Nanobody edits against the putative heat shock protein HspR

The target is the putative heat shock protein HspR from Actinomycetes.

Target sequence: MAERDSATPVYGIAVAAELADMNAASLRLLEQKGLLTPARSDGGTRRYSDDDVARLQRVARLRDEGMNIAGIGRVLALEDENAGLRGELEAERAESEALRQREAERG

Starting nanobody, numbered sequentially along the chain: QLQLVESGGGLVQAGGSLRLSCTASGSVSIVGWFRQGPGKEREFVAVIDWKDGDRYYVDSVKGRFTISRDNAKNTLYLQMNSLKSEDTAVYYCAAGGGRGSNFDYWGKGTRVTVSS

Computed backbone of the complex, before any changes:
């Protein structure tokens, strides 16, 4: 299967719900609660990405653990920030290694 | 094993009202009502989050149907007002047990017939 960006919004609600192992009505309820904001196509139709599906699965797990909506929202926000910080760290490390390689080549 | 028992179905005139009940034998998280009309696939009607009371309805029943719950009786309700012949169906109660937002448990259904 061809690889695609996990953030690319490709799925309709029925497929997204199936992938997240939940009913589409439950998915819409979570969206109404503000825990998910799917992209819209040019015609206004909701489209879900692989990242959206993972988020839905995470929400379901946190609810199974007894966490309320406010707590789930906070956990998701912290997880998003962590992923961003890790990406920045990886970019800094790659830049630093590239500089070290150029310096070594001058030797 | 979670058990769901529906009641309250029957014959009602168009424009009339009917209240369905669904009693659960254990803890529920996301619960709702689905229906299956003659020759049709089962379709979503309404869902409620048991913990906070948030609700979501299919467009065709908004303003006419109200989903609610009674914690003391562990019972889900569907108040159906302004009934139409199109509402004729077997109505099913469905719940996710303690896991996630999927509906793993289903009742046997209760029949609602709306006559003109």
């Amino acid at each position: 299967m061809a690889e695609r960006d996990s953030a690319t919004p490709v799925y309709g609600i029925a497929v997204a719900a199936e992938l997240a192992d939940m009913n589409a009505a439950s998915l819409r309820l979570l969206e109404q609660k503000g825990l998910l904001t799917p992209a819209r196509s040019d015609g206004g139709t909701r489209r879900y990405s692989d990242d959206d599906v993972a988020r839905l699965q995470r929400v379901a797990r946190l609810r199974d653990e007894g966490m309320n909506i406010a707590g789930i929202g906070r956990v998701l926000a912290l997880e998003d920030e962590n992923a961003g910080l890790r990406g920045e760290l990886e970019a800094e490390r790659a830049e630093s290694e590239a500089l070290r390689q150029r310096e070594a080549e001058r030797g | 094993q979670l058990q769901l028992v529906e009641s309250g179905g029957g014959l009602v005139q168009a424009g009339g009202s009917l209240r369905l009940s669904c009693t659960a034998s254990g803890s529920v998280s996301i619960v709702g009502w689905f229906r299956q009309g003659p020759g049709k696939e089962r379709e979503f009607v309404a869902v409620i989050d048991w913990k906070d009371g948030d609700r979501y309805y299919v467009d065709s029943v908004k303003g006419r149907f109200t989903i609610s719950r009674d914690n003391a009786k562990n019972t889900l309700y569907l108040q159906m007002n302004s009934l139409k012949s199109e509402d004729t169906a077997v109505y099913y109660c469905a719940a996710g047990g303690g896991r996630g937002s999927n509906f793993d448990y289903w009742g046997k259904g209760t029949r609602v017939t709306v006559s003109s």

Every structure and binding outcome here is computed, and none is measured.

1. Can I order p.Ser101Pro/p.Asn102Asp without expecting to lose binding? Result: No, predicted binding drops against the parent, the best design so far, which only an improvement replaces. The parent's Ser101 and Asn102 both rest against target Met22, and Asn102 hydrogen-bonds to the target backbone at Asp21 and Asn23. The variant has no reliable pose. Proline may strain the loop, and aspartate lacks asparagine's side-chain hydrogen-bond donor.

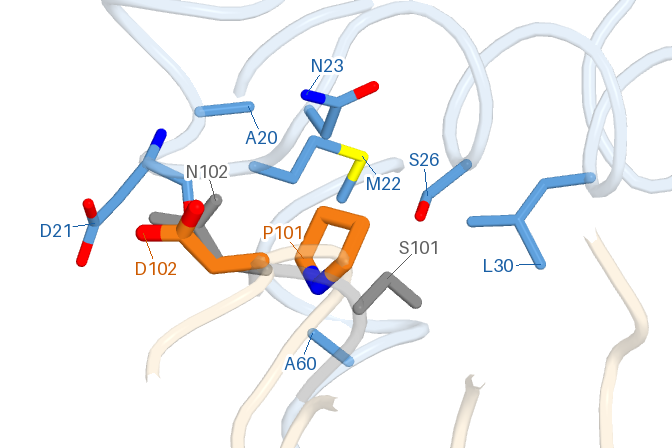
Binder p.Ser101Pro/p.Asn102Asp is overlaid on the parent's pose near target Asp21, Met22, Asn23 and Ser26, with old side chains gray, new ones orange and target residues blue. The close-ups each come from a single predicted structure, whose polar contacts are dashed; some don't hold up in repeat predictions, and the text doesn't count them.

2. What is the expected affinity change for p.Asp49Ser/p.Arg99Gln? Result: A large decrease. Binder Asp49 forms salt bridges with target Lys33 and Arg63, while binder Arg99 lies against target Asp64. The variant cannot be placed confidently. Lost charge pairing is a plausible cause, though neither edit is isolated.

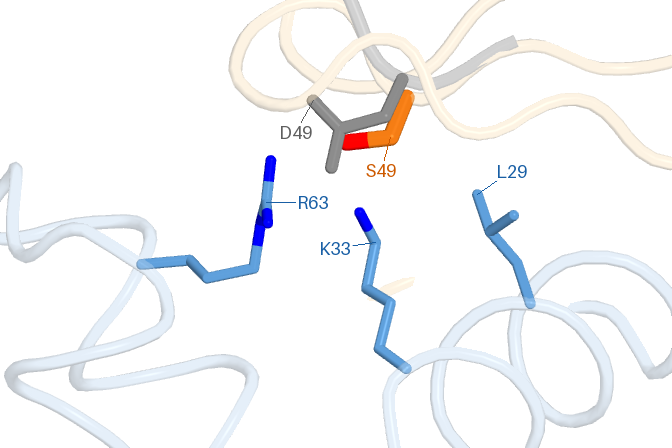
Binder p.Asp49Ser is overlaid on the parent's pose near target Leu29, Lys33 and Arg63.

3. How does p.Ile48Val/p.Asp52Tyr look for binding? Result: Poor; predicted binding deteriorates sharply. Binder Ile48 only grazes target Leu29, whereas binder Asp52 forms a salt bridge with target Lys33. Tyrosine cannot supply that negative charge, which may be why no convincing complex emerges.

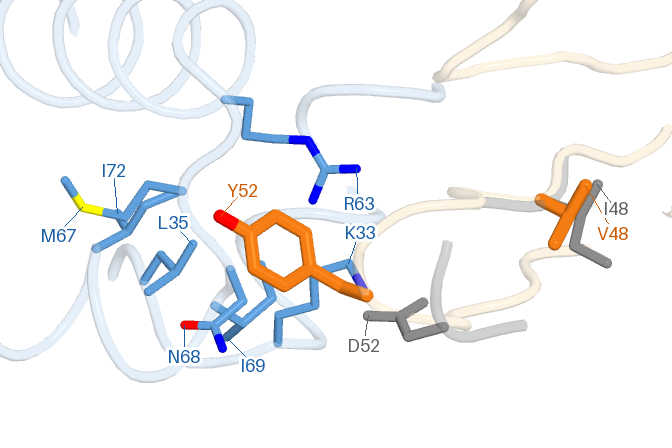
Binder p.Ile48Val/p.Asp52Tyr is overlaid on the parent's pose, with target Lys33, Arg63 and Ile69.

4. True or false: p.Ile30Tyr/p.Val47Ile is predicted to bind less tightly than the parent. Result: True, far less tightly. Binder Ile30 brushes target Ser26, Leu29 and Arg63, and binder Val47 sits against that same leucine. Both edits add bulk beside a target helix and may crowd it, but the variant's pose is too uncertain to tell.

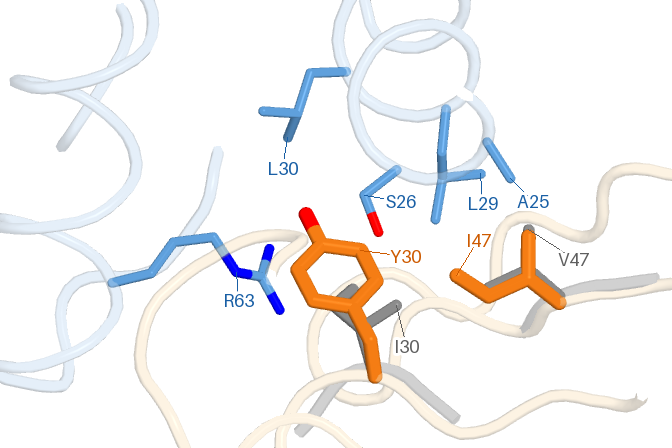
Binder p.Ile30Tyr/p.Val47Ile is overlaid on the parent's pose near target Ser26, Leu29 and Arg63.

5. Can I order p.Asp49Gln/p.Ser101Thr and expect to keep binding? Result: No, predicted binding falls steeply, with no dependable pose. Glutamine removes the charge that pairs binder Asp49 with target Lys33 and Arg63. Threonine adds a branch close to the binder backbone where it hydrogen-bonds to target Ser26. Either could be responsible.

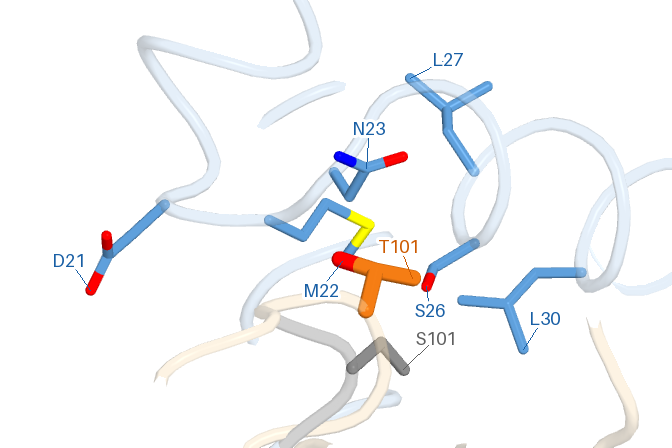
Binder p.Ser101Thr is overlaid on the parent's pose near target Met22, Asn23 and Ser26.

6. What is the expected affinity change for p.Ile30Tyr/p.Tyr56Glu? Result: A large decrease. Binder Tyr56 lies along target Arg28 and hydrogen-bonds to it. Glutamate could attract arginine but lacks the ring's packing surface, and the variant finds no clear placement. Binder Tyr30 also appears in round 4, so it remains a suspect.

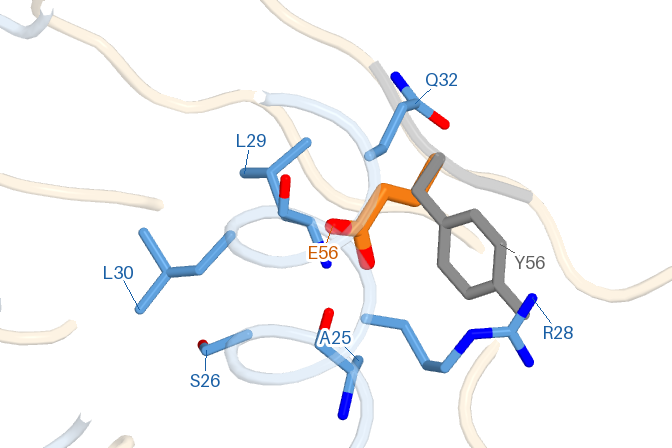
Binder p.Tyr56Glu is overlaid on the parent's pose near target Arg28, Leu29 and Gln32.

7. How does p.Ser29Ile look for binding? Result: Unremarkable, with predicted binding about unchanged. Binder Ser29 has no consistent target contact, and isoleucine only skims target Arg63, apparently burying too little surface to matter. The edit is not kept.

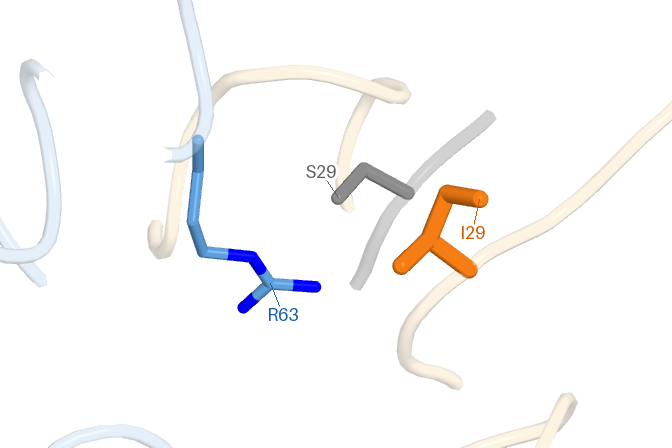
Binder p.Ser29Ile is shown with target Arg63.

8. True or false: p.Arg55Ser/p.Gly100Asp is predicted to bind less tightly than the parent. Result: False; modelled binding is roughly equal, and the parent stays. Binder residue 55 keeps its hydrogen bond to target Gln32, which needs only the binder's backbone. Binder Asp100 gains a salt bridge to target Arg63, and binder Ser29 gains a hydrogen bond to it. The contacts do not explain why these gains bring no benefit.

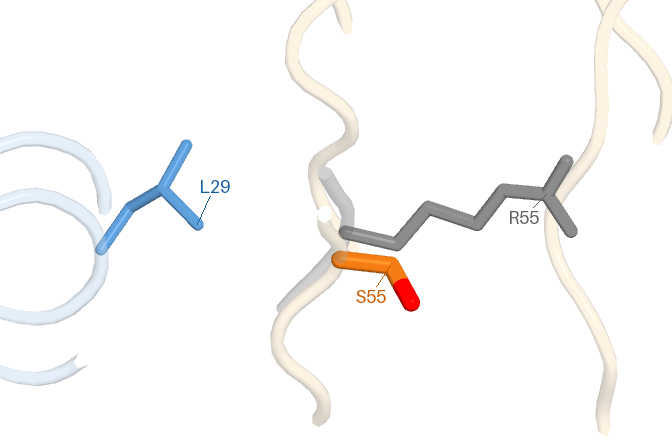
Binder p.Arg55Ser is shown with target Leu29.

9. Can I order p.Ser101Leu without expecting to lose binding? Result: Yes, binding is predicted to improve, and this becomes the parent. Leucine keeps serine's contacts with target Met22 and Ser26, reaches target Ala60 and Arg63, and adds a backbone-to-backbone hydrogen bond with target Asn23. Its larger nonpolar side chain probably fills space that serine leaves empty.

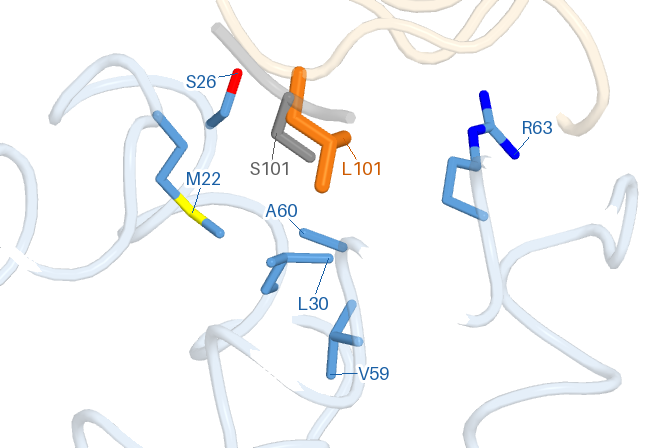
Binder p.Ser101Leu is shown among target Met22, Ser26, Ala60 and Arg63.

10. What is the expected affinity change for p.Gly96Val/p.Arg99Asp? Result: An increase, and both edits carry forward. Binder Val96 lightly touches target Ser26 and Arg63. Binder Asp99 loses arginine's hydrogen bond to the backbone of target Asp64 and puts a like charge beside it, while binder Leu101 loses contact with target Ala60. However, the binder backbone gains hydrogen bonds from Gly97 and Gly100 to target Arg63, and from Gly100 to target Asp64. A better-seated loop may outweigh the repulsion, though neither edit can be credited alone.

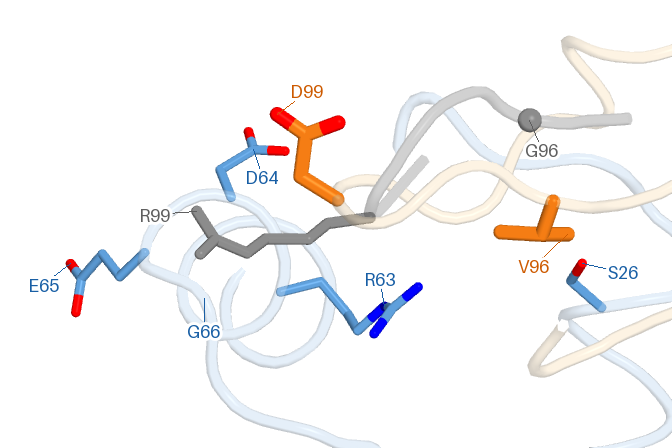
Binder p.Gly96Val/p.Arg99Asp is shown with target Ser26, Arg63, Asp64 and Gly66.

11. How does p.Ile30Tyr/p.Asn102Phe look for binding? Result: Poor; predicted binding deteriorates greatly, leaving no trustworthy pose. The parent's Ile30 now nestles against target Leu29, and its Asn102 hydrogen-bonds to target Asp21 and Asn23. Phenylalanine cannot make those side-chain bonds, and tyrosine may again be too bulky.

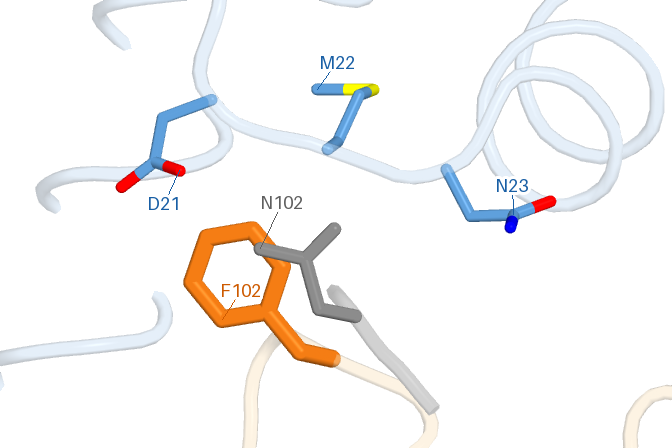
Binder p.Asn102Phe is overlaid on the parent's pose near target Asp21, Met22 and Asn23.

12. True or false: p.Asp99Glu/p.Asn102Tyr is predicted to bind less tightly than the parent. Result: True, by a wide margin. Binder Tyr102 lies across the target loop from Asp21 to Asn23 without asparagine's hydrogen bonds. Binder Glu99 hardly touches target Asp64, and binder Gly100 loses its bond to target Arg63. Ring packing seems a poor substitute for these polar contacts.

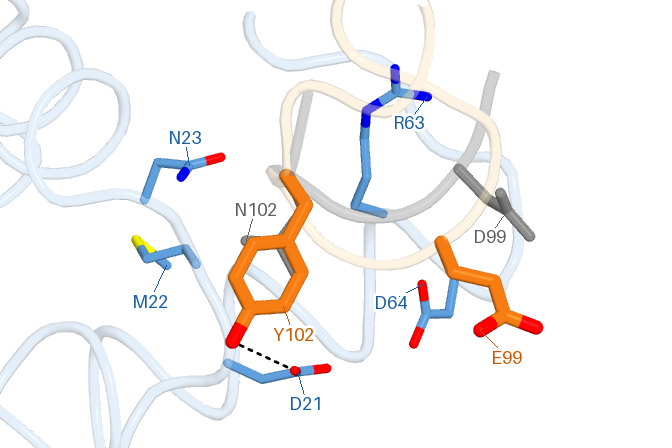
Binder p.Asp99Glu/p.Asn102Tyr is shown with target Asp21, Met22, Asn23, Arg63 and Asp64.

13. Can I order p.Leu101Ile and expect to keep binding? Result: No, predicted binding drops sharply, and the pose becomes uncertain. Binder Leu101 fits against target Met22, Ser26 and Arg63. Isoleucine is the same size but branches nearer the backbone, as threonine does in round 5, so shape appears to matter as well as hydrophobicity.

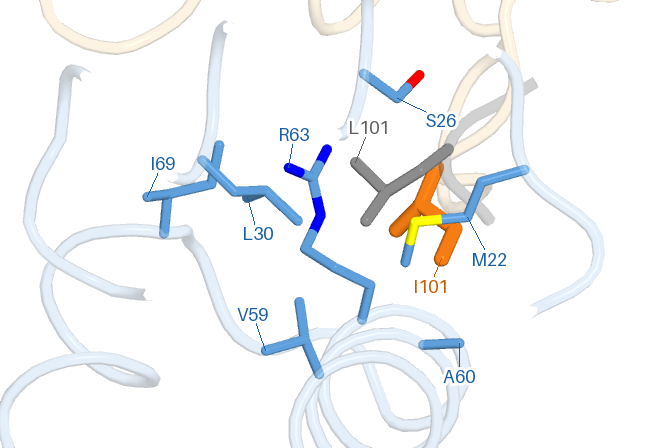
Binder p.Leu101Ile is shown among target Met22, Ser26, Leu30 and Arg63.

14. What is the expected affinity change for p.Gly100Asp? Result: A decrease. Binder residue 100 loses its backbone bonds to target Arg63 and Asp64 and brings a negative charge near target Asp21. Binder Gly97 also lets go of target Arg63. The same edit is tolerated alongside another in round 8, perhaps because that parent has none of these bonds to lose.

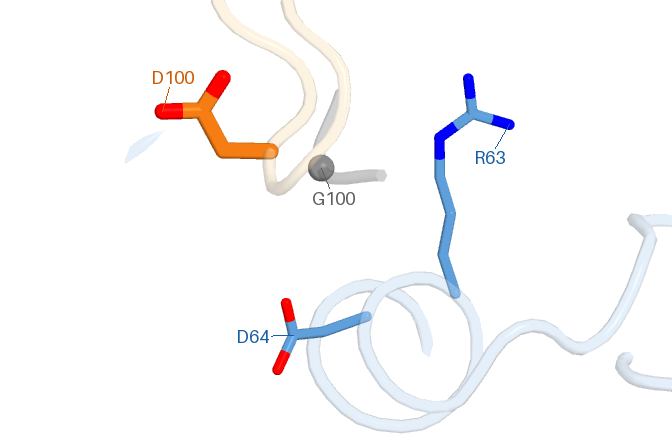
Binder p.Gly100Asp is shown with target Arg63 and Asp64.

15. How does p.Asn102Tyr look for binding? Result: Poor; predicted binding is far weaker, with no reliable pose. This round isolates one edit from round 12 and shows that it suffices for a large loss. The small amide of binder Asn102 probably suits the target backbone at Asp21 and Asn23 in a way that a ring cannot.

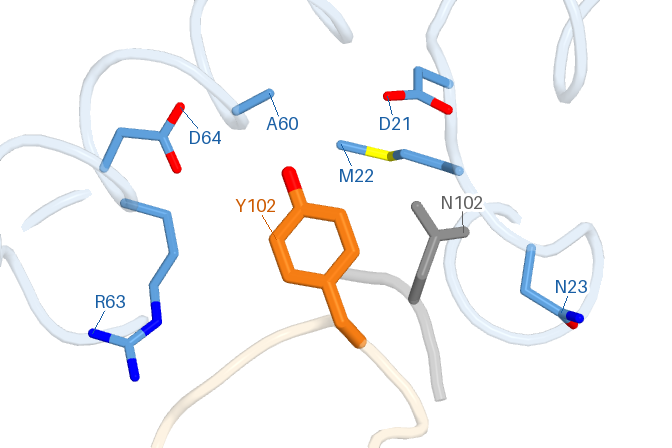
Binder p.Asn102Tyr is shown with target Asp21, Met22 and Asn23.

16. True or false: p.Val47Tyr/p.Asp54Leu is predicted to bind less tightly than the parent. Result: True, much less tightly. Leucine cannot keep binder Asp54's salt bridge to target Lys33, and tyrosine may overfill the spot where binder Val47 meets target Leu29. The variant has no convincing pose, and the two effects cannot be separated.

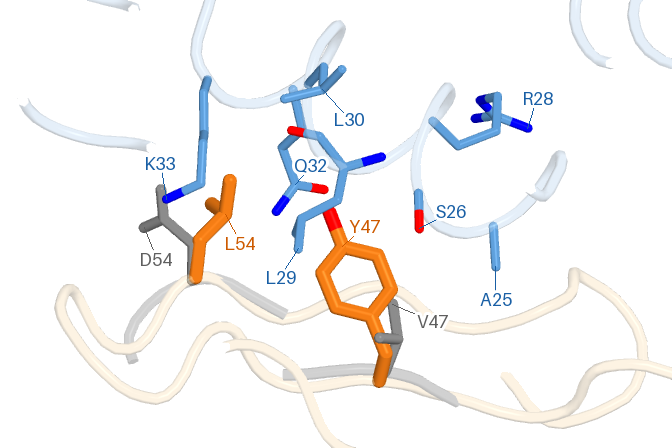
Binder p.Val47Tyr/p.Asp54Leu is overlaid on the parent's pose near target Leu29, Gln32 and Lys33.

17. Can I order p.Val31Met/p.Asp99His without expecting to lose binding? Result: Yes, predicted binding improves, and both edits enter the parent. Binder His99 stays against target Asp64 without aspartate's like charge, and binder Gly98 gains a backbone hydrogen bond to target Arg63. Relief of repulsion is a plausible reason. Binder residue 31 makes no lasting target contact before or after, but could help indirectly.

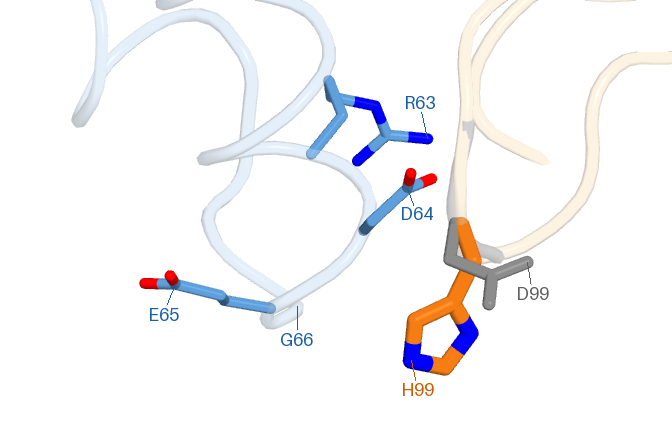
Binder p.Asp99His is shown with target Arg63, Asp64, Glu65 and Gly66.

18. What is the expected affinity change for p.Asp54Ala/p.Phe103Ser? Result: A large decrease. Alanine removes binder Asp54's charge pairing with target Lys33, and serine removes the binder ring resting on target Asn23. Either loss could explain why the variant has no clear placement.

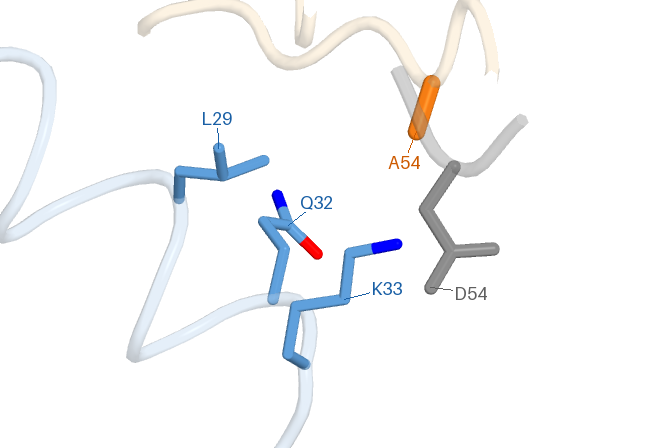
Binder p.Asp54Ala is shown with target Leu29, Gln32 and Lys33.

19. How does p.Gly100Arg look for binding? Result: Poor; predicted binding deteriorates. Binder Arg100 forms salt bridges with target Asp21 and Asp64, and the binder gains packing against target Leu29 and Leu30. Yet binder residues 97, 98 and 100 lose their backbone bonds to target Arg63, and binder Ile30 parts from target Ile69. The backbone network seems worth more than the added charge pairs.

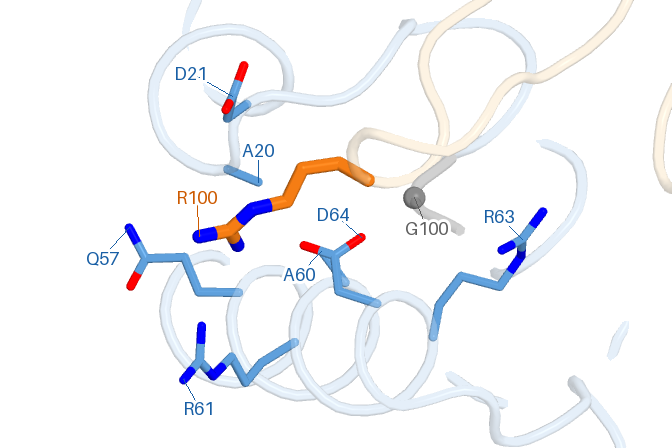
Binder p.Gly100Arg is shown among target Asp21, Ala60, Arg63 and Asp64.

The best design overall comes from round 17 and differs from the start by p.Val31Met/p.Gly96Val/p.Arg99His/p.Ser101Leu. It is predicted to bind far better than the start, with moderate confidence in its interface.

Final sequence: QLQLVESGGGLVQAGGSLRLSCTASGSVSIMGWFRQGPGKEREFVAVIDWKDGDRYYVDSVKGRFTISRDNAKNTLYLQMNSLKSEDTAVYYCAAVGGHGLNFDYWGKGTRVTVSS

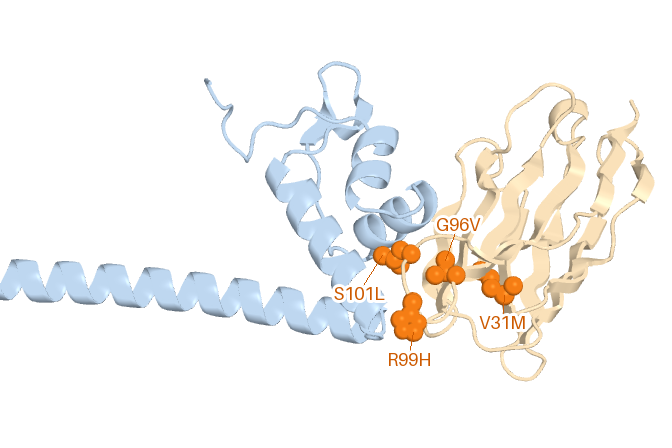
The final complex has the target in pale blue, the binder in pale orange and side chains that differ from the start as orange spheres.

The predictions favor a binder loop whose Gly97, Gly98 and Gly100 offer their backbone to target Arg63. They favor leucine at binder position 101, against target Met22, Ser26 and Arg63, and asparagine at binder position 102, bonded to target Asp21 and Asn23. Single edits argue against Ile101, Tyr102 and, once the backbone network is present, Asp100 or Arg100 in the binder.

Paired edits give less certain support for keeping binder Asp49, Asp52 and Asp54 around target Lys33, and the binder's aromatic Tyr56 and Phe103 against target Arg28 and Asn23 respectively. They also favor binder His99 beside target Asp64, with Met31 and Val96 retained in the binder. Near target Leu29, they suggest keeping the binder's aliphatic Ile30 and Val47 and avoiding tyrosine at either position.